Mutations in a minibinder designed against a sigma-54 dependent transcriptional regulator

The target is a sigma-54 dependent transcriptional regulator from Erythrobacteraceae, possibly a single domain of it.

Target sequence: MSQETHPTVVIVEDDPILSFMMGEMCRSAGFPVAGSAVSANEAMRLVEWEKPDFLILDFNLEGDRNGLELISEAKERHPKLSTILVTAWDINDIASRMEGKQPDRILRKPVLPHVLMEVIEHIQELRELASAQVALEPSMAASPGRSH

Starting binder sequence: SIEEKIEKLEEMLESDDMDFDEAWILFFELSDELKALAFEGFDNDDFKRYLVAFFALLNRYAEKYEEKRRKRR

Modelled complex:
């Protein structure tokens, strides 16, 4: 009983229509959505509980903290979490605010499905490649599925 | 208008070779317009009708997108 692991996503977006759109796009591309949040506090609770592979978040959030502040805390506590910032702001304005708080990718709104999916698939491909290299440990190179 | 964009999306979703990016941009534009309409008043019967249509169309878009993804595998 091997189960294929599917990378999971948490969406942080305070516009409920946009949040639903992003969720449907991720699910239709084969990436389960573990939950959605409208604030940094809610998002951190989801990350702690669900342990997602990806956090996709808007810069503008409900509450006292913005998306960059959320990224800083999330990456500190969960270094393997991949973070994708989605923003309507000018990329240069965001970059000037990013001292020590770096998302793995920044995408401009409106986020086109193929662009977001290419980013997620690329990161997932690198993650799967790293796992395959671990499976090829020096004991013996064998066909997958026959080593056991 | 909202109605014109909904009608356009209905036409695009019937097509076998729909441009997925063009449709997504229309959905995004609609989301902004629906948000603005909601901000002006939530009890509008047209607003409720537009929301129902929007989500139904988005669900169909997602189904077509998933089919396209499966064929590329």
């Amino acid at each position: 009983m091997s189960q294929e692991t599917h990378p999971t996503v948490v969406i942080v977006e305070d516009d409920p229509i946009l949040s639903f759109m992003m969720g449907e796009m991720c699910r239709s591309a084969g990436f389960p959505v573990a939950g959605s949040a409208v604030s940094a506090n809610e998002a951190m609770r989801l990350v702690e509980w669900e342990k997602p592979d990806f956090l996709i978040l808007d810069f503008n959030l409900e509450g006292d903290r913005n998306g960059l502040e959320l990224i800083s805390e999330a990456k500190e506590r969960h270094p393997k979490l991949s973070t994708i910032l989605v923003t309507a702001w000018d990329i240069n304005d965001i970059a000037s605010r990013m001292e020590g708080k770096q998302p793995d990718r920044i995408l401009r709104k409106p986020v086109l499905p193929h662009v977001l999916m290419e980013v997620i698939e690329h990161i997932q491909e690198l993650r799967e490649l790293a796992s395959a290299q671990v499976a090829l440990e020096p004991s013996m190179a064998a066909s997958p599925g026959r080593s056991h | 208008s909202i109605e014109e964009k909904i009608e356009k999306l209905e036409e695009m979703l019937e097509s076998d070779d729909m441009d997925f990016d063009e449709a997504w941009i229309l959905f995004f534009e609609l989301s902004d317009e629906l948000k603005a309409l909601a901000f002006e008043g939530f009890d509008n019967d047209d607003f409720k009708r537009y929301l129902v249509a929007f989500f139904a169309l988005l669900n169909r878009y997602a189904e077509k997108y998933e089919e396209k993804r499966r064929k590329r595998r």

All structures and outcomes described here are computed, and none is measured in an assay.

With N59S, Y61L and Y65H, the binder is predicted to bind less well than the starting design. Binder Y65 lies against target S28, A29, P113 and M117, whereas the smaller, more polar histidine keeps only P113. Binder W24 also loses its hydrogen bond to the backbone of target V111. Reduced nonpolar coverage may explain the decline.

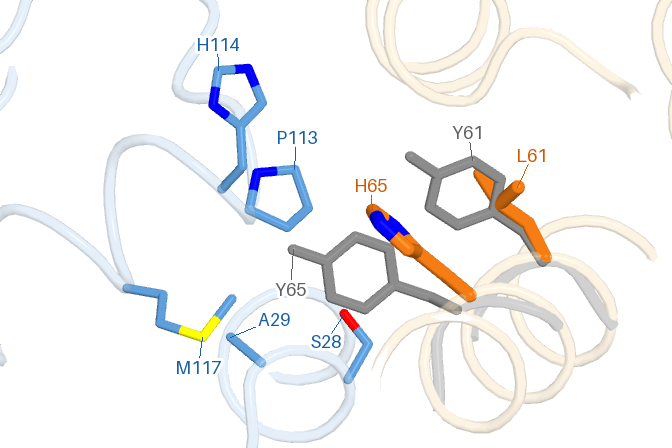
Y65H and Y61L near target S28, A29, P113 and M117, with old side chains in gray, new ones in orange and target residues in blue. In every panel, a dashed line is a polar contact in that particular model; the description keeps to bonds found in a majority of the models.

For L34P with F54Y, predicted binding worsens sharply, and the complex cannot be modelled reliably. Proline probably disrupts the binder's second helix, while tyrosine adds a hydroxyl where F54 meets the nonpolar target residues I17 and M21. Either could be responsible.

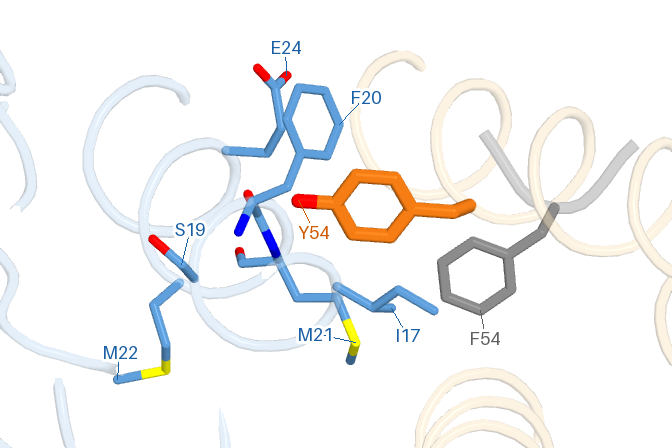
F54Y, overlaid on the earlier design's pose, near target I17, F20 and M21.

Upon F28Y and Y65F, the complex is expected to form more readily, and this mutant becomes the incumbent. Binder Y28 retains target L18, K109 and P110. F65 keeps P113 and M117 but leaves S28 and A29, and binder Y61 settles against target P113. Removing a hydroxyl may suit this nonpolar patch, although the two mutations are not separated.

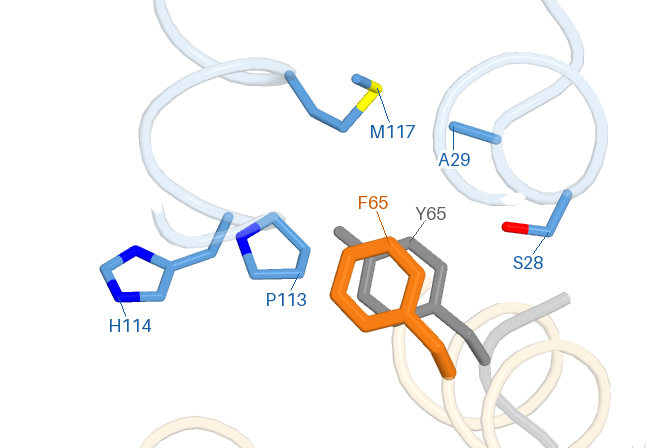
Y65F near target S28, A29, P113 and M117.

N59R, R69Q and R73M together give a likely better binder, which is carried forward. The contacts do not explain the gain well. Binder Q69 touches target M117 but forfeits the arginine's salt bridge to E121, and neither R59 nor M73 engages the target steadily. Binder F65 does reach target S28 and A29.

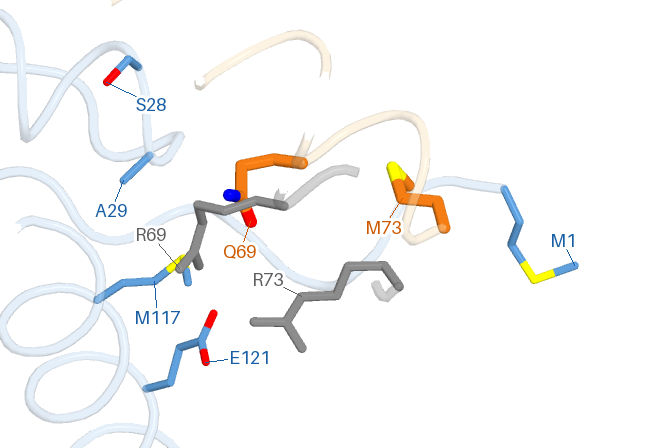
R69Q and R73M near target A29, M117 and E121.

For S31A, A62M and E66V, predicted binding holds steady, and the incumbent stays. Binder A31 rests on target I17 and L18, M62 reaches E24, and V66 keeps the contact with S28. These gains may be offset by losses elsewhere, including the salt bridge from binder K35 to target D15.

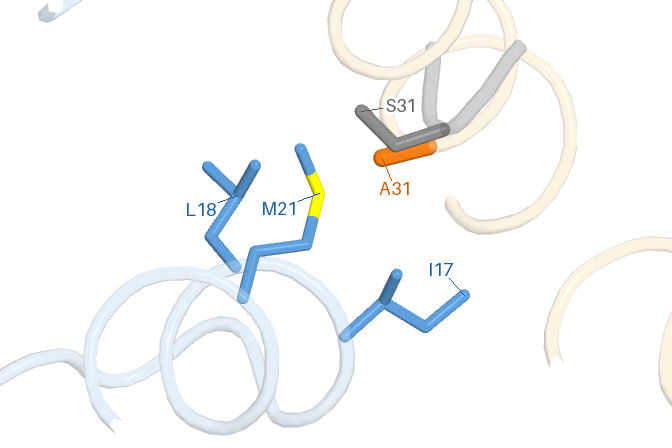
S31A near target I17, L18 and M21.

Upon F27W, Y28E and K35Q, the complex is expected to form far less readily, and no dependable arrangement emerges. Glutamate replaces the ring that covers target L18 and P110 with a charge, and glutamine cannot form a salt bridge with target D15. Both are plausible causes, as is added bulk near target M21.

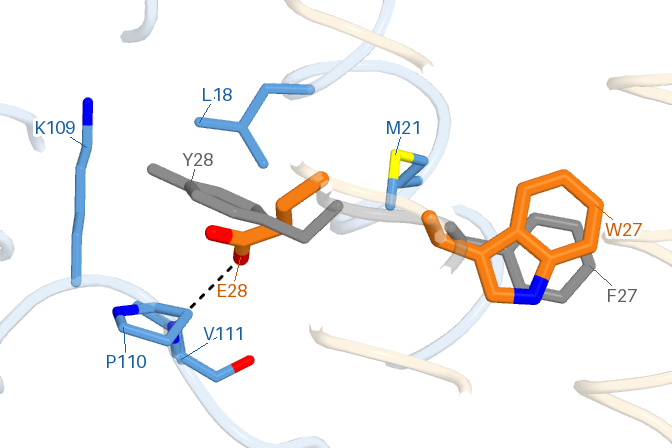
Y28E and F27W near target L18, M21, K109 and P110.

The mutant with W24F, F55K and Q69R is likely on par with the incumbent, and is not kept. Binder F24 covers target M21, M25, L112 and P113 as tryptophan does, but cannot donate the hydrogen bond to V111. K55 still lies on target F20, presumably through its aliphatic stem, and R69 hydrogen-bonds to the backbone of target S28.

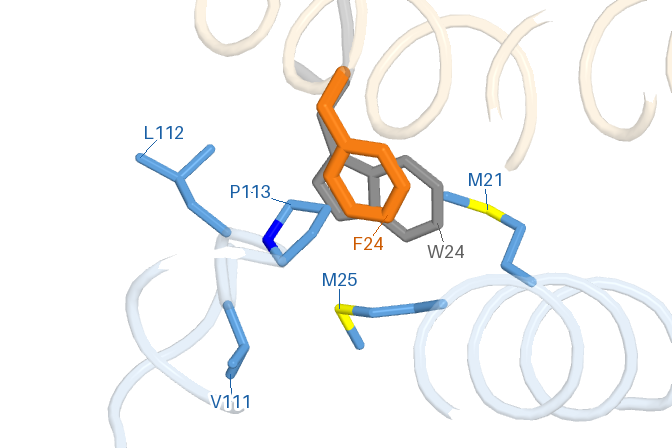
W24F near target M21, M25, V111, L112 and P113.

For S15E, L58F and A62M, predicted binding is about unchanged, so the incumbent stands. Binder F58 keeps target F20, M21 and E24, M62 reaches E24 and M25, and E15 sits in a loop with no lasting contact. Binder Y61 loses target P113 and F65 loses S28 and A29, suggesting that the added bulk mainly redistributes packing.

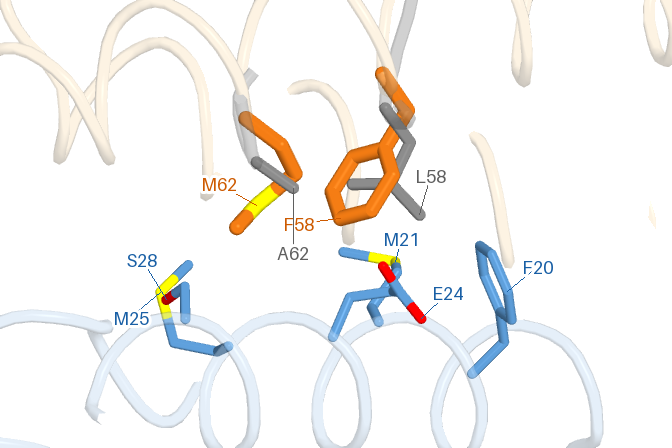
L58F and A62M near target F20, M21, E24, M25 and S28.

Upon W24F and K35R, the complex is predicted to form less readily. Binder R35 preserves the salt bridge to target D15 and adds contact with L18. F24 again keeps its nonpolar partners but lacks the bond to target V111. That loss may matter here, although it is tolerated in the earlier W24F mutant.

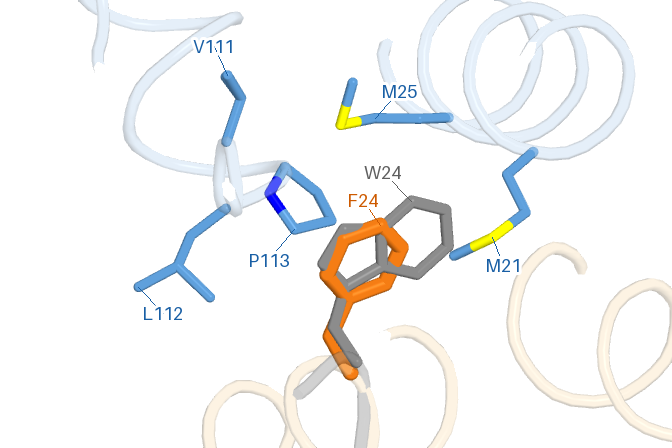
W24F near target M21, M25, V111, L112 and P113.

L51Y, L58V and F65Y yield a binder expected to match the incumbent, which is retained. Binder Y51 has no stable target contact, and the shorter V58 loses target M21, while R59 gains F20. Y65 touches target S28, A29 and P113 just as phenylalanine does, so either ring appears acceptable there.

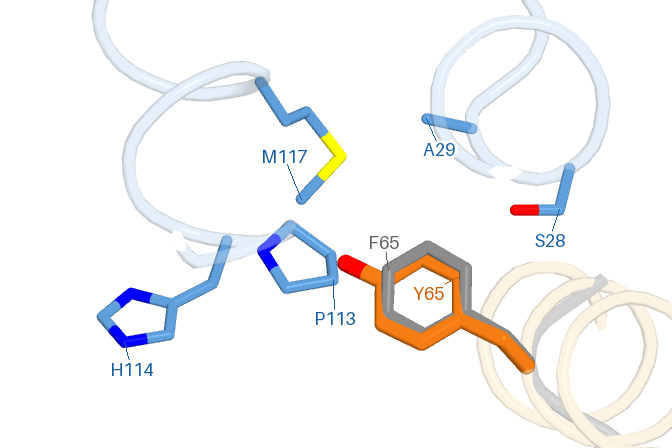
F65Y near target S28, A29, P113 and M117.

For W24F, Y28W and K48R, predicted binding worsens greatly. Binder W28 keeps target L18, K109 and P110 and adds M21, F24 lacks the bond to V111, and R48 makes no persistent contact. These changes do not account for so large a drop, though tryptophan may fit poorly at position 28.

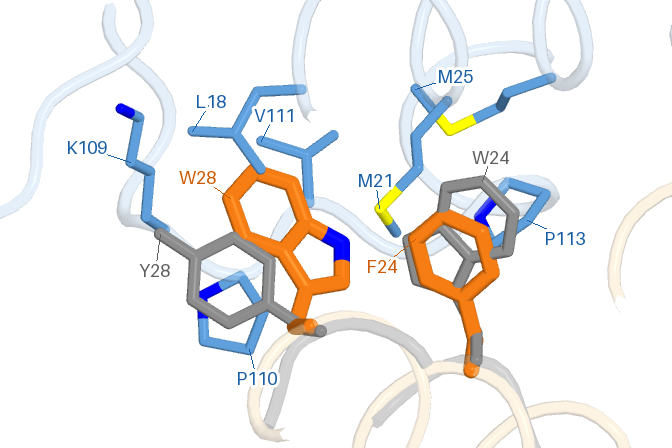
W24F and Y28W near target L18, M21, K109, P110 and V111.

Upon D21S and Y28R, the complex is expected to form much less readily, and its geometry is uncertain. The mutations remove binder D21, which hydrogen-bonds to target H114, and the ring over target L18 and P110. Arginine would also bring a positive charge close to target K109, which is probably unfavorable.

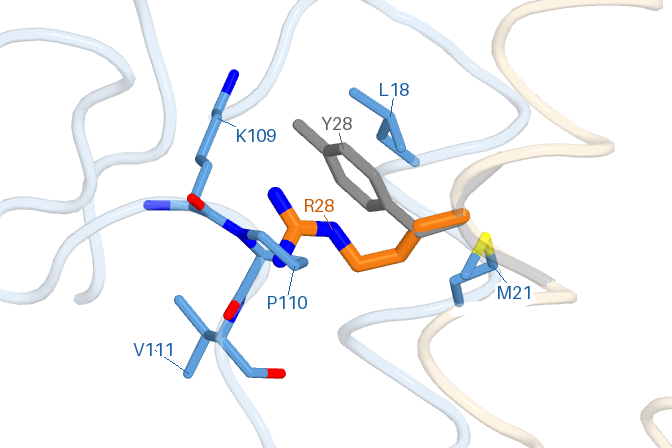
Y28R, overlaid on the earlier design's pose, near target L18, K109 and P110.

W24F, L58F and Q69R together make a likely better binder, and this mutant is the new incumbent. Binder F24 gives up target M25 and the bond to V111, but F58 now covers M25 as well as F20, M21 and E24. The restored R69 forms a salt bridge with target E121 and hydrogen-bonds to the backbone of A29. Each mutation has already appeared in a mutant without a gain, so the benefit seems to depend on the combination.

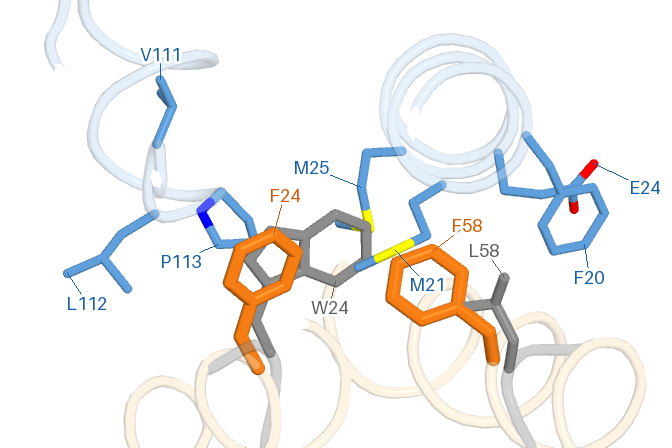
W24F and L58F near target F20, M21, E24, M25, L112 and P113.

For Y28L with A62I, predicted binding stays level, and neither mutation is adopted. Binder L28 trades target L18 and P110 for M21, and I62 moves from E24 to M25. Binder D21 loses its bond to target H114. Position 28 thus appears to accept a sizeable nonpolar side chain without a ring.

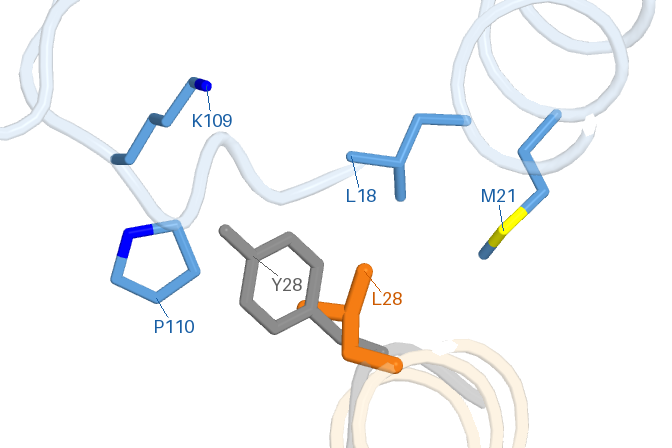
Y28L near target L18, M21 and P110.

Upon F24N, Y28A and A62F, the complex is predicted to form far less readily, with no trustworthy placement of the binder. Two rings that cover target L18, M21, P110, L112 and P113 give way to small side chains, probably leaving that surface poorly buried. Crowding by binder F62 could also contribute.

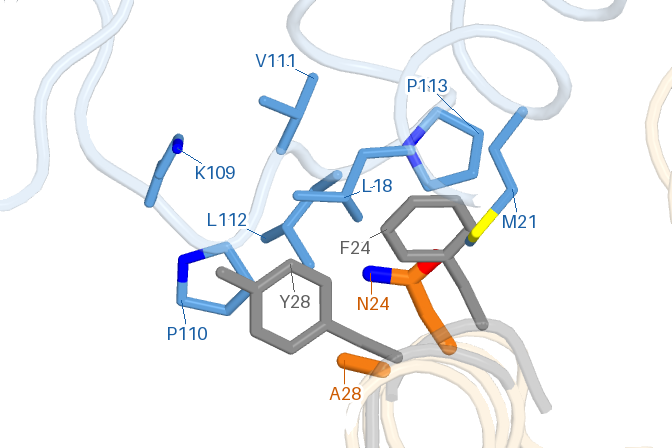
F24N and Y28A near target L18, M21, P110, L112 and P113.

The mutant with F54L, F55Y and R69K likely binds about as well as the incumbent, and is set aside. Binder L54 keeps target I17 but loses M21, while Y55 touches both I17 and F20. K69 preserves the salt bridge to target E121 and the backbone bond to A29, suggesting that either basic residue serves.

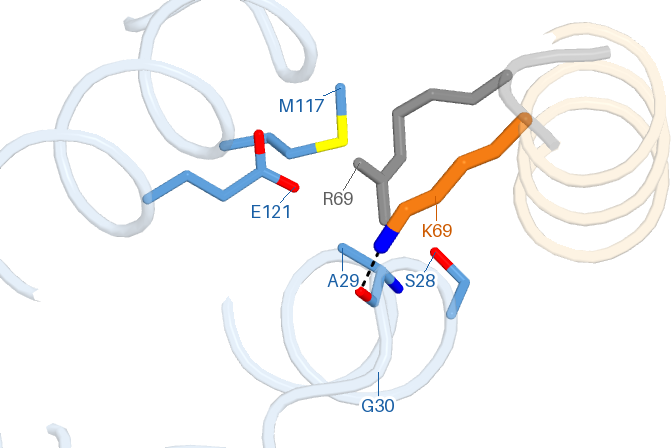
R69K near target A29, M117 and E121.

For F27L, F58Y and M73Y, predicted binding worsens. Binder Y58 gains a hydrogen bond to the backbone of target M21 but loses M25, while L27 and Y73 only graze the target. Binder Y28 loses target L18, and L34 and L51 lose I17. The new bond seemingly fails to compensate for the lost nonpolar packing.

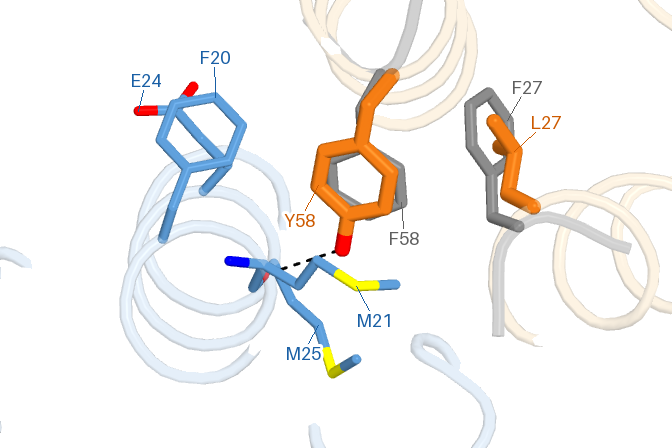
F58Y and F27L near target F20, M21, E24 and M25.

Upon F55K, A62M and E66V, the complex is expected to form more readily, and all three are kept. Binder M62 spans target M25, S28 and P113, where alanine touches only E24. K55 and V66 retain target F20 and S28, respectively, while binder F54 gains F20 and F65 gains M117. Binder D21 and I25 lose their contacts with target L112, and D21 its bond to H114. Methionine plausibly fills a gap, but it brings no net gain in two earlier mutants, so context seems to matter.

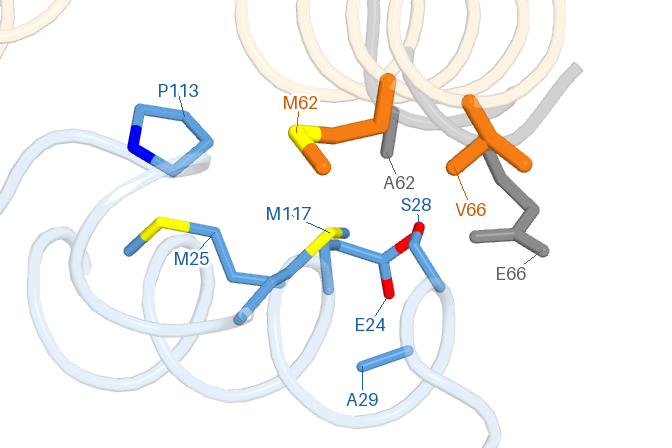
A62M and E66V near target E24, M25, S28 and P113.

This mutant is the best design overall, with a confidently modelled interface and far better predicted binding than the start. It carries W24F, F28Y, F55K, L58F, N59R, A62M, Y65F, E66V and R73M.

Final binder sequence: SIEEKIEKLEEMLESDDMDFDEAFILFYELSDELKALAFEGFDNDDFKRYLVAFKALFRRYMEKFVEKRRKRM

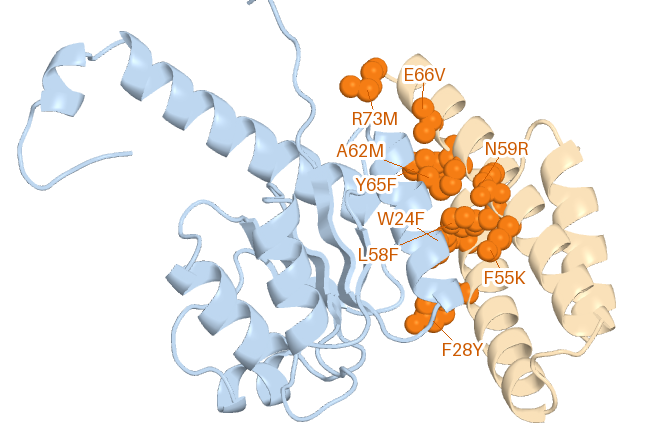
The final complex, with the target in pale blue, the binder in pale orange and side chains that differ from the start as orange spheres.

The predictions favor broad nonpolar coverage by the binder's second and third helices. Position 24 suits an aromatic ring against target M21, M25, L112 and P113, and position 28 suits tyrosine or phenylalanine over L18 and P110, with leucine tolerated. Binder F54 and F58 cover target I17, F20 and M21, methionine at 62 links M25 to P113, and phenylalanine or tyrosine at 65 sits on the patch around P113. At the edges, binder K35, R59 and R69 pair with target D15, E24 and E121, though the last bridge is not essential.

The predictions disfavor mutants with a charged residue, alanine or tryptophan at binder position 28, asparagine at 24, histidine at 65, tyrosine at 54 or 58, or proline within the second helix. Every mutant carries several changes, so these preferences are inferences from combinations.